# Reading an Antibody Interface on a Cobalamin Biosynthesis Protein

The target is a cobalamin biosynthesis protein from Rhodobacterales, possibly a single domain of it. Its site combines a strand edge with neighboring helices and loops, and the binder is an antibody Fv.

Target: MSDQTVILGMGFKSDAPLFALENAARAACDTTGLVPDVIATLTSKVGHPPFIALAEKLNARIIALAPDDIRGVPTPTASQRIQALFGTGSVAEAVAIAAIPGATLQESRKVSTDNTTTATATAALALAPRKTDK

Starting design: VH: QVQLVESGGGLVKPGGSLRLSCAASGFTFSDYHMSWVRQAPGKGLEWVGRIRIKQFSYTTDYAAPVKGRFTFSRDDSKNTLYLQMSSLKTEDTALYYCTTIDRRIRVSDGLREYWGQGTLVTVSS VL: DIQMTQSPSSLSASVGDRVTITCRASQSVGSDLNWYQQKPGKAPKFLIYAASNLAGGVPSRFRGSGSGTDFTLTISSLQPEDFATYYCQQSLSSPYTFGQGTKVEIK

Predicted complex (target, then binder):
Amino acid sequence: MSDQTVILGMGFKSDAPLFALENAARAACDTTGLVPDVIATLTSKVGHPPFIALAEKLNARIIALAPDDIRGVPTPTASQRIQALFGTGSVAEAVAIAAIPGATLQESRKVSTDNTTTATATAALALAPRKTDK
Amino acid sequence: QVQLVESGGGLVKPGGSLRLSCAASGFTFSDYHMSWVRQAPGKGLEWVGRIRIKQFSYTTDYAAPVKGRFTFSRDDSKNTLYLQMSSLKTEDTALYYCTTIDRRIRVSDGLREYWGQGTLVTVSS
Amino acid sequence: DIQMTQSPSSLSASVGDRVTITCRASQSVGSDLNWYQQKPGKAPKFLIYAASNLAGGVPSRFRGSGSGTDFTLTISSLQPEDFATYYCQQSLSSPYTFGQGTKVEIK
Repeated sequence: MSDQTVILGMGFKSDAPLFALENAARAACDTTGLVPDVIATLTSKVGHPPFIALAEKLNARIIALAPDDIRGVPTPTASQRIQALFGTGSVAEAVAIAAIPGATLQESRKVSTDNTTTATATAALALAPRKTDK
Repeated sequence: QVQLVESGGGLVKPGGSLRLSCAASGFTFSDYHMSWVRQAPGKGLEWVGRIRIKQFSYTTDYAAPVKGRFTFSRDDSKNTLYLQMSSLKTEDTALYYCTTIDRRIRVSDGLREYWGQGTLVTVSS
Repeated sequence: DIQMTQSPSSLSASVGDRVTITCRASQSVGSDLNWYQQKPGKAPKFLIYAASNLAGGVPSRFRGSGSGTDFTLTISSLQPEDFATYYCQQSLSSPYTFGQGTKVEIK
């Protein structure tokens, strides 16, 4: 019985295929065996059809995070480009941490591998205390 | 039923001060970043700034014309957002809205954003 | 600051017309572009987010498109309730600036 909400945070290129998203999600979840309750990504990316398909396959709720929701979130991994754009080191880690107040990172960034050099997805896992429904 | 209600607007002379409030209900206020947007009579929308939640130490960003003169604060125990204005100018005359965005996406629905009705600030000698 | 320029500033149209409004950013905002509708005496209504996604409760006759610097709002068949002022807003980086607005008036 889990007292925690499992959050899968994702970052990905705008043309990332479902295979890449699934690969990254599996890499983030396999170490712990945890199953996501929530999948999170940038507001600019939530409409990506492969991301929606992944959320449906996982039976996970979607949370969208704007740049303002992740600016200043400290992350264990870092990209110089992401830091310049968003004020955080990793989109996947930052959205996982910021999706639900009180979330703490459980698995740092995992990177998908695909059969092409043009599509990449990343994923991270965070845990948040469940709130009592009132 | 989400509701945002602004208050505290009125007439003030240039150089004066005024404090606006935004009372929130129908959602967990402490989980939401809050913004102020203003609109001068007959003019367009102007973003004023944003205050973050406690997790991000209540950090604020302000538009350049108000930076140094306006201060946002929030009292999460009272579900209330505040805008303290000082050194007011005639250019600050506007209807002031508070707003927030609901980050959760339902499968058959999109994001939602909530706005109050606004409170009018008039800066005139 | 990223400047947002809308075109046209106003237009006249009839019920049933297809209406197109453009918005240009002074630098790329990727897909972080919102659209709002505002009727006189009312608060703005959130219409489109991330360039092309309909906000909750928005009719499918509204469509957003574009990326980078050039964006378009299209109303496929104008209804009486669509006569309003429309604003774009970039949401990539603070300050989250709005366009000047486009007023859609009855012909």

Every structure and outcome here is a computational prediction, and none comes from an assay. Numbering runs sequentially along each chain. Binder residues are marked heavy or light; unmarked residues belong to the target.

## 1. Light 91

Light Ser91, in CDR-L3, only grazes Pro67. What happens with asparagine in its place?

Result: The candidate is strongly disfavored by the calculation and finds no reliable pose. So faint a contact does not explain the loss.

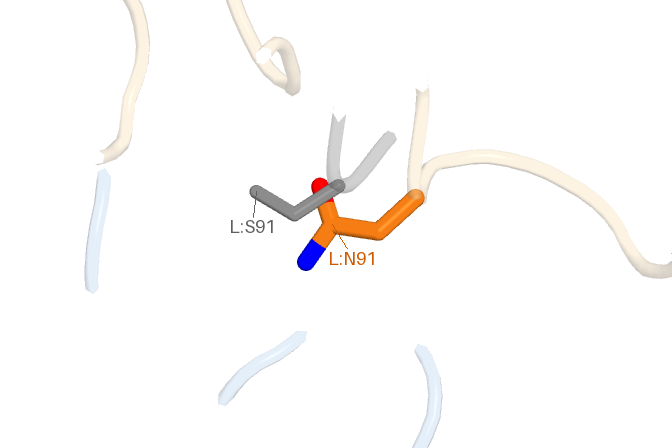
Asparagine in place of light Ser91, with old side chain gray, new orange, and no target residue (blue in other close-ups) near enough to draw. Here and below, any dashes link polar atoms that lie close in one sampled model; the text counts only contacts that most of the models share.

## 2. Heavy 50 and light 49

Heavy Arg50 forms a salt bridge with Asp68, and light Tyr49 rests against Thr43. What about glycine in place of the first and arginine in place of the second?

Result: This pair is far inferior by the score, with no dependable pose. Losing the charge pair may matter, but either edit could be responsible.

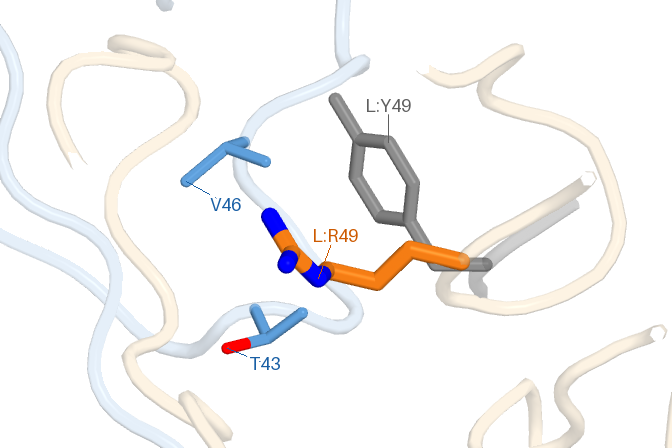
Arginine in place of light Tyr49, overlaid on the earlier pose beside Thr43 and Val46.

## 3. Heavy 31 and 56

Heavy Asp31 touches Pro101 and pairs with Lys131, while heavy Phe56 leans on Val73. How do leucine in place of heavy Asp31 and histidine in place of heavy Phe56 fare?

Result: The calculation strongly disfavors them, and the pose is uncertain. Leucine cannot pair with lysine and histidine is more polar than phenylalanine, so both are suspects.

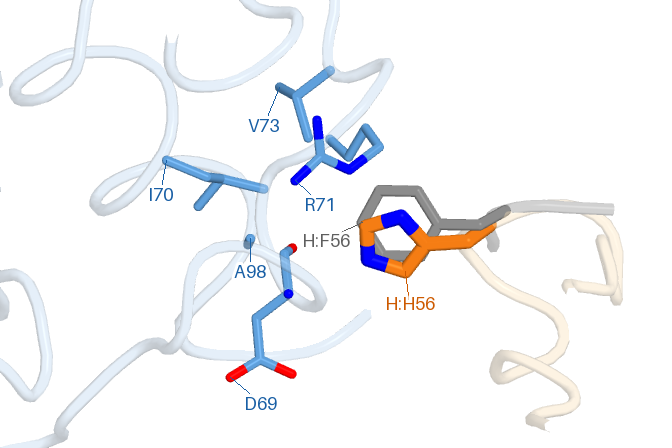
Histidine in place of heavy Phe56, overlaid on the earlier pose near Arg71, Val73 and Ala98.

## 4. Heavy 52 and light 32

Heavy Arg52 hydrogen-bonds to the backbone of Asp68 and Arg71, despite sharing the latter's charge. Light Asp32 brushes Ser44. What follows from methionine in place of heavy Arg52 and isoleucine in place of light Asp32?

Result: The candidate is much inferior by the score and lacks a trustworthy pose. Methionine removes the like charge but also the hydrogen-bond donors, a possible cost alongside that of isoleucine.

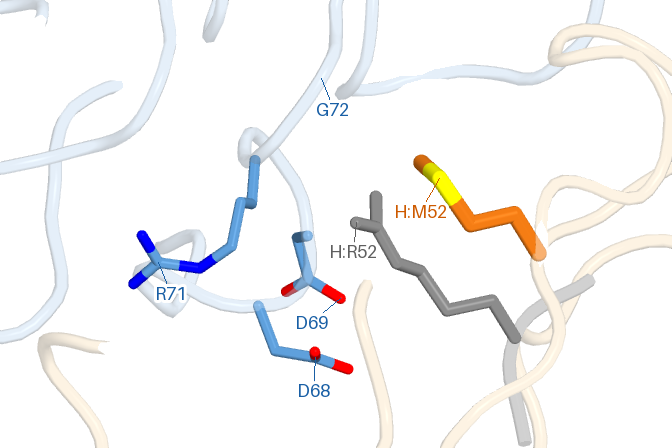
Methionine in place of heavy Arg52, near Asp68, Asp69 and Arg71.

## 5. Heavy 33

Heavy His33, in CDR-H1, lies against Asp69. What does arginine do in its place?

Result: It is favored by the calculation and becomes the current lead. Arginine forms salt bridges with both Asp68 and Asp69. Its reach and positive charge probably suit this acidic pair better than a mostly neutral histidine.

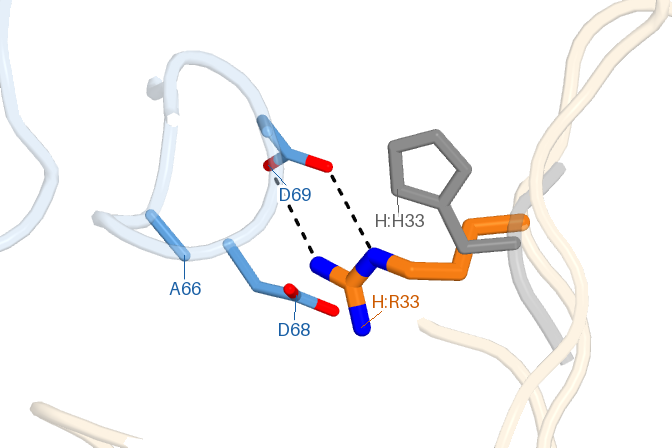
Arginine in place of heavy His33, near Ala66, Asp68 and Asp69.

## 6. Heavy 111

Heavy Leu111, in CDR-H3, sits against Ala64. How does aspartate fare in its place?

Result: It is heavily disfavored by the calculation, with no reliable pose. Alanine offers nothing to compensate a charge removed from water, which may explain the drop.

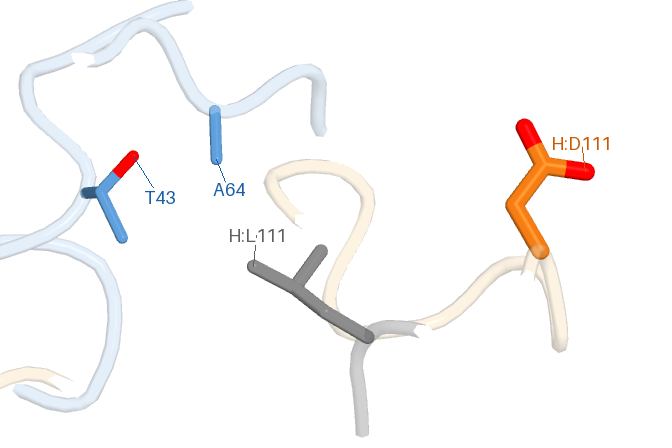
Aspartate in place of heavy Leu111, overlaid on the earlier pose beside Thr43 and Ala64.

## 7. Heavy 28 and light 30

Heavy Thr28 just reaches Lys134, and light Gly30 has no lasting target contact. What comes of aspartate in place of the threonine and leucine in place of the glycine?

Result: Superior by the score, this candidate becomes the current lead. Heavy Asp28 pairs with Lys131, though it also approaches the like-charged Asp133, and light Leu30 meets Phe86. Either new contact could supply the gain.

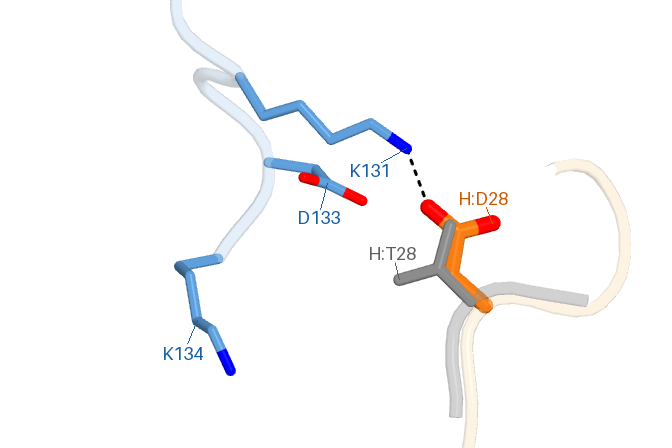
Aspartate in place of heavy Thr28, near Lys131, Asp133 and Lys134.

## 8. Heavy 33 and light 50

Heavy Arg33 bridges Asp68 and Asp69, and light Ala50 fits against Thr43 and Ser44. What about valine in place of heavy Arg33 and tyrosine in place of light Ala50?

Result: The calculation strongly disfavors the pair and yields no convincing pose. Valine cannot form salt bridges, and tyrosine may crowd the helix.

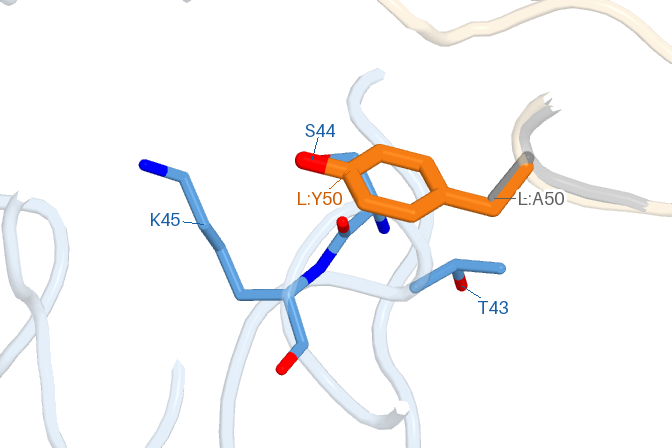
Tyrosine in place of light Ala50, overlaid on the earlier pose beside Thr43, Ser44 and Lys45.

## 9. Heavy 56 and 103

Heavy Phe56 touches Val73. Heavy Arg103 bonds backbone to backbone with Ala64 and also hydrogen-bonds to the backbone of Ala98 and Ala99. How do tyrosine in place of heavy Phe56 and histidine in place of heavy Arg103 compare?

Result: They are about level by the score, and the current lead stays. Tyrosine keeps Val73, while histidine keeps only the Ala64 bond, which needs no particular side chain. New contacts from heavy Gln55 to Pro101 and Gly102 may offset the losses.

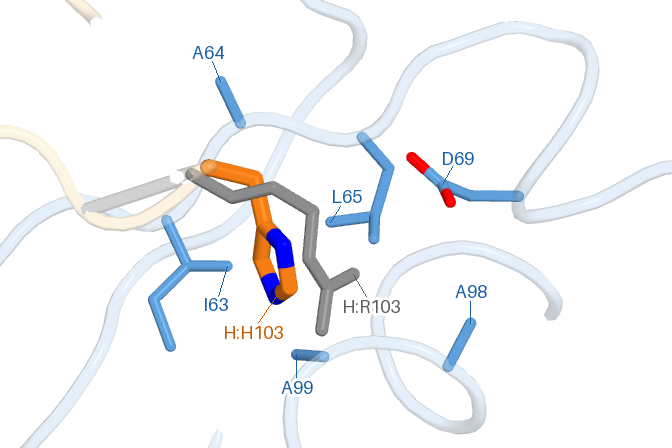
Histidine in place of heavy Arg103, near Ala64, Ala98 and Ala99.

## 10. Heavy 53

Heavy Ile53, in CDR-H2, rests on Pro101. What does methionine do in its place?

Result: The calculation has no real preference, so the edit is left behind. Methionine holds no steady contact, suggesting that this packing contributes little.

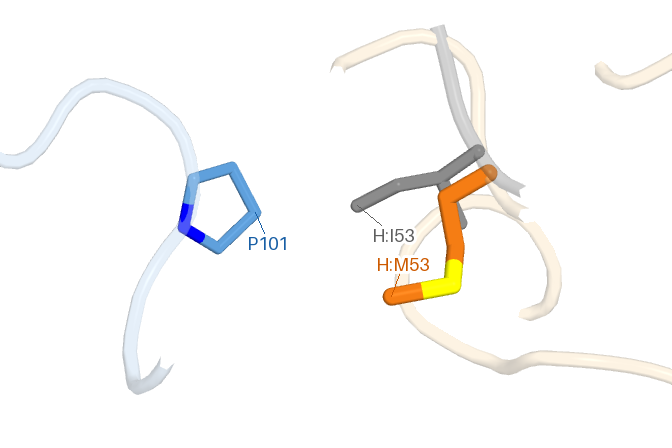
Methionine in place of heavy Ile53, near Pro101.

## 11. Heavy 56 and 104

Heavy Phe56 contacts Val73, and heavy Arg104 skims Ile62 and Ile63. What about tyrosine in place of heavy Phe56, now with glutamate in place of heavy Arg104?

Result: The candidate is favored by the calculation and takes over as the current lead. Glutamate forms a salt bridge with Arg61, tyrosine keeps Val73, and heavy Gln55 bonds to the Gly102 backbone. Matching Arg61's charge is a plausible reason, though neither edit is tested alone.

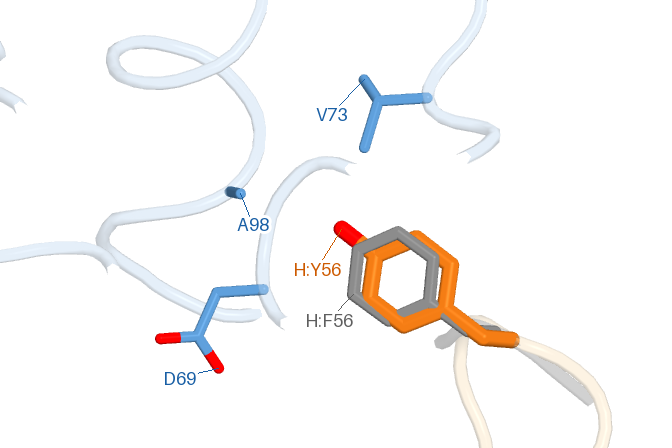
Tyrosine in place of heavy Phe56, near Asp69, Val73 and Ala98.

## 12. Light 32

Light Asp32, in CDR-L1, now lies against Pro67. How does asparagine fare in its place?

Result: The score is essentially unchanged, and aspartate stays. Asparagine keeps Pro67, while heavy Leu111 slips off Ala64. The charge at light 32 appears dispensable.

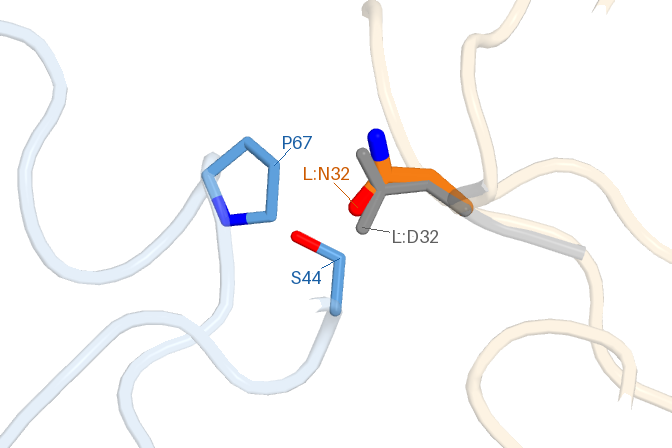
Asparagine in place of light Asp32, near Ser44 and Pro67.

## 13. Heavy 50 and light 92

Heavy Arg50 pairs with Asp68. Light Leu92 covers Pro67 and Phe86, and its backbone bonds to Arg71. What follows from asparagine in place of heavy Arg50 and alanine in place of light Leu92?

Result: The candidate is far inferior by the score. Asparagine offers Asp68 only a hydrogen bond, and alanine scarcely reaches Pro67. Heavy Arg33 and heavy Arg52 also lose their Asp68 salt bridges, so both charge pairing and nonpolar packing probably suffer.

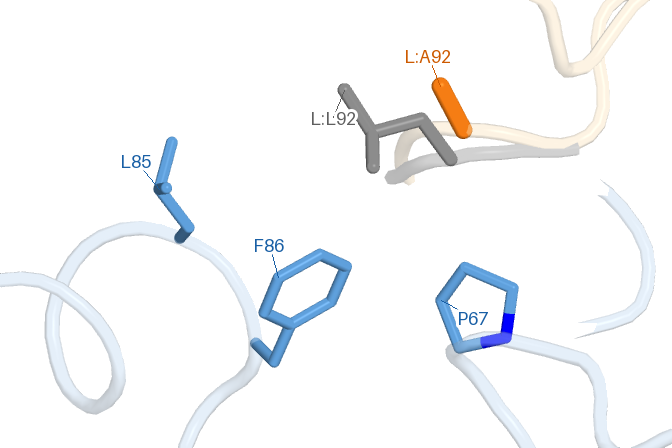
Alanine in place of light Leu92, near Pro67, Leu85 and Phe86.

## 14. Heavy 52

Heavy Arg52 now has a salt bridge with Asp68 besides its bonds to the Asp68 and Arg71 backbone. What does tyrosine do in its place?

Result: This single edit is strongly disfavored by the calculation. Tyrosine retains only the Asp68 backbone bond; heavy Arg33 loses its Asp68 bridge, and heavy Tyr56 leaves Val73. As with methionine, the missing charge and donors are a likely cause.

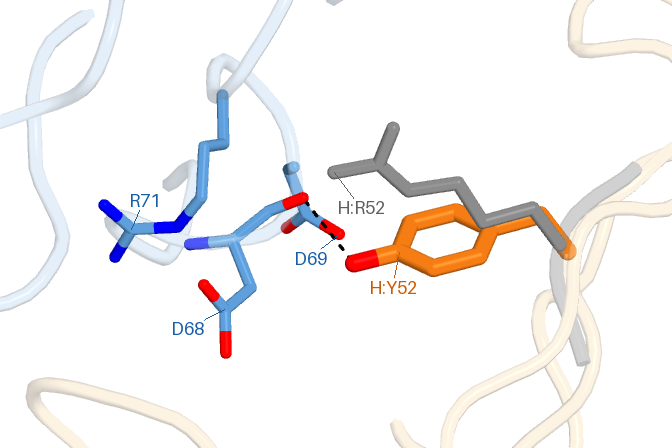
Tyrosine in place of heavy Arg52, near Asp68, Asp69 and Arg71.

## 15. Heavy 111 and light 32

Heavy Leu111 touches Ala64, and light Asp32 touches Pro67. What about phenylalanine in place of the leucine and tryptophan in place of the aspartate?

Result: The pair is inferior by the score. Phenylalanine shifts to Thr43, and tryptophan bonds to Thr43 while spreading across Leu42, Ser44, Pro67 and Phe86. But light Leu30 loses Phe86 and heavy Ile105 loses Val46, so the rings may displace useful packing.

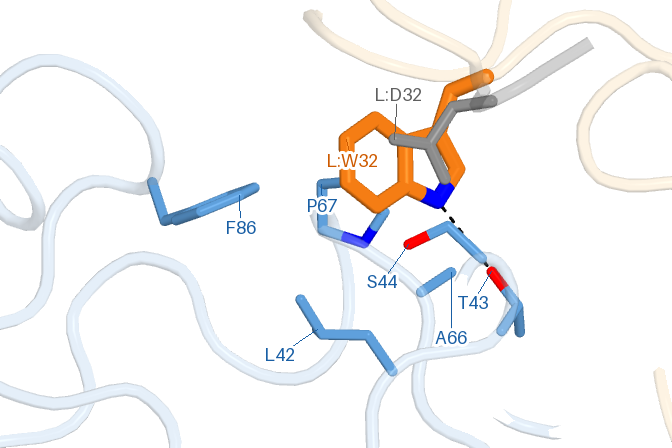
Tryptophan in place of light Asp32, near Thr43, Ser44, Pro67 and Phe86.

## 16. Heavy 105 and light 93

Heavy Ile105 nestles against Val46 and Ile62 and bonds backbone to backbone with Ile62. Light Ser93 has no regular contact. How do proline in place of heavy Ile105 and aspartate in place of light Ser93 fare?

Result: The calculation disfavors them by a wide margin. Proline touches Ile62 but loses Val46 and the backbone bond, while aspartate only brushes Arg71. Lacking an amide hydrogen, proline may disrupt strand pairing, although the edits are not separated.

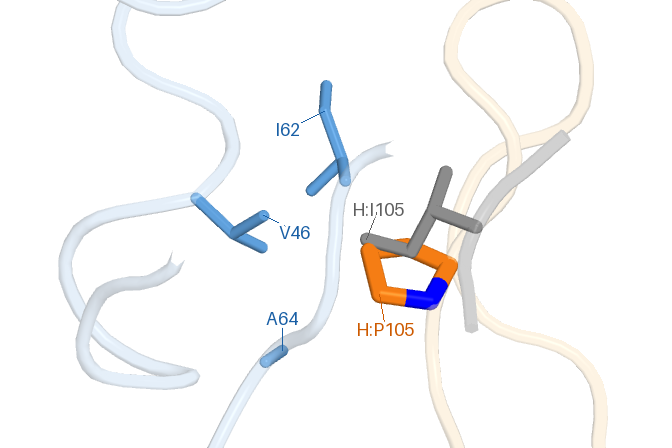
Proline in place of heavy Ile105, near Val46, Ile62 and Ala64.

## 17. Heavy 56 and 103

Heavy Tyr56 touches Val73, and heavy Arg103 bonds to the backbone of Ala64, Ala98 and Ala99. What comes of phenylalanine in place of heavy Tyr56 and tyrosine in place of heavy Arg103?

Result: The score is much the same, and the current lead stands. Phenylalanine reaches Val73 and Ala98. Tyrosine keeps the Ala64 bond and trades the other two for contacts with Leu65 and Asp69, perhaps an even exchange.

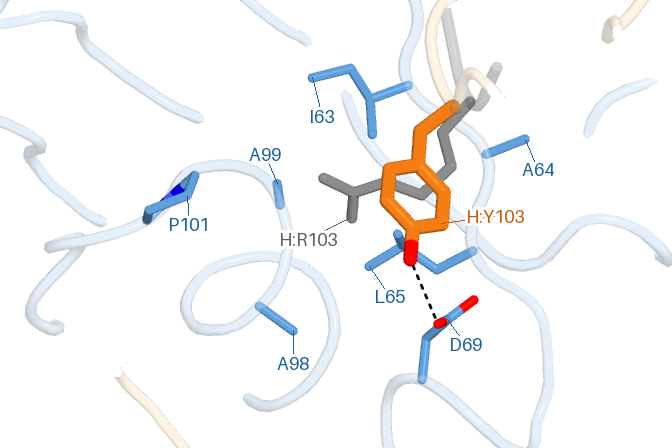
Tyrosine in place of heavy Arg103, near Ala64, Leu65, Asp69 and Ala98.

## What the target asks of a binder

Candidate 11 is the best overall, far superior to the start by the score and with a confidently predicted interface. It carries heavy Asp28, Arg33, Tyr56 and Glu104, plus light Leu30.

Final design: VH: QVQLVESGGGLVKPGGSLRLSCAASGFDFSDYRMSWVRQAPGKGLEWVGRIRIKQYSYTTDYAAPVKGRFTFSRDDSKNTLYLQMSSLKTEDTALYYCTTIDREIRVSDGLREYWGQGTLVTVSS VL: DIQMTQSPSSLSASVGDRVTITCRASQSVLSDLNWYQQKPGKAPKFLIYAASNLAGGVPSRFRGSGSGTDFTLTISSLQPEDFATYYCQQSLSSPYTFGQGTKVEIK

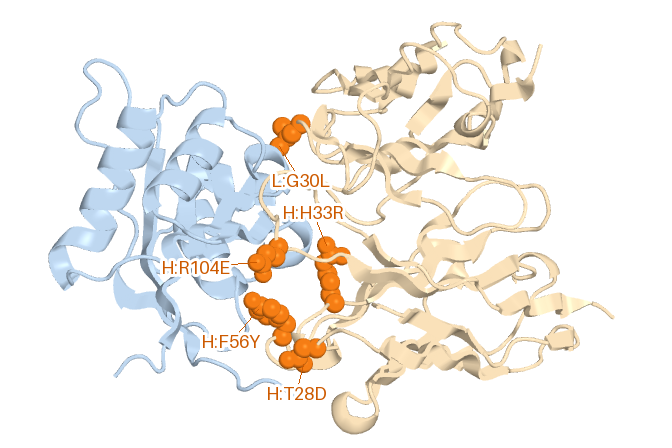
The final complex, with target pale blue, binder pale orange and side chains changed from the start as orange spheres.

The predictions favor arginines at heavy 33, 50 and 52 around the acidic Asp68 and Asp69, with single edits supporting 33 and 52. On evidence from paired edits, they favor acids at heavy 28 and 31 for Lys131 and at heavy 104 for Arg61.

They also favor backbone pairing from heavy 103 and 105 to Ala64 and Ile62, aliphatic side chains at heavy 105 and 111, leucines at light 30 and 92 against Phe86, and phenylalanine or tyrosine at heavy 56 against Val73. Heavy 53 and 103 appear more tolerant.

The calculations argue against aspartate at heavy 111, asparagine at light 91 and removing the central arginines. Less certainly, they warn against proline at heavy 105 and large rings at heavy 111 or light 32 and 50.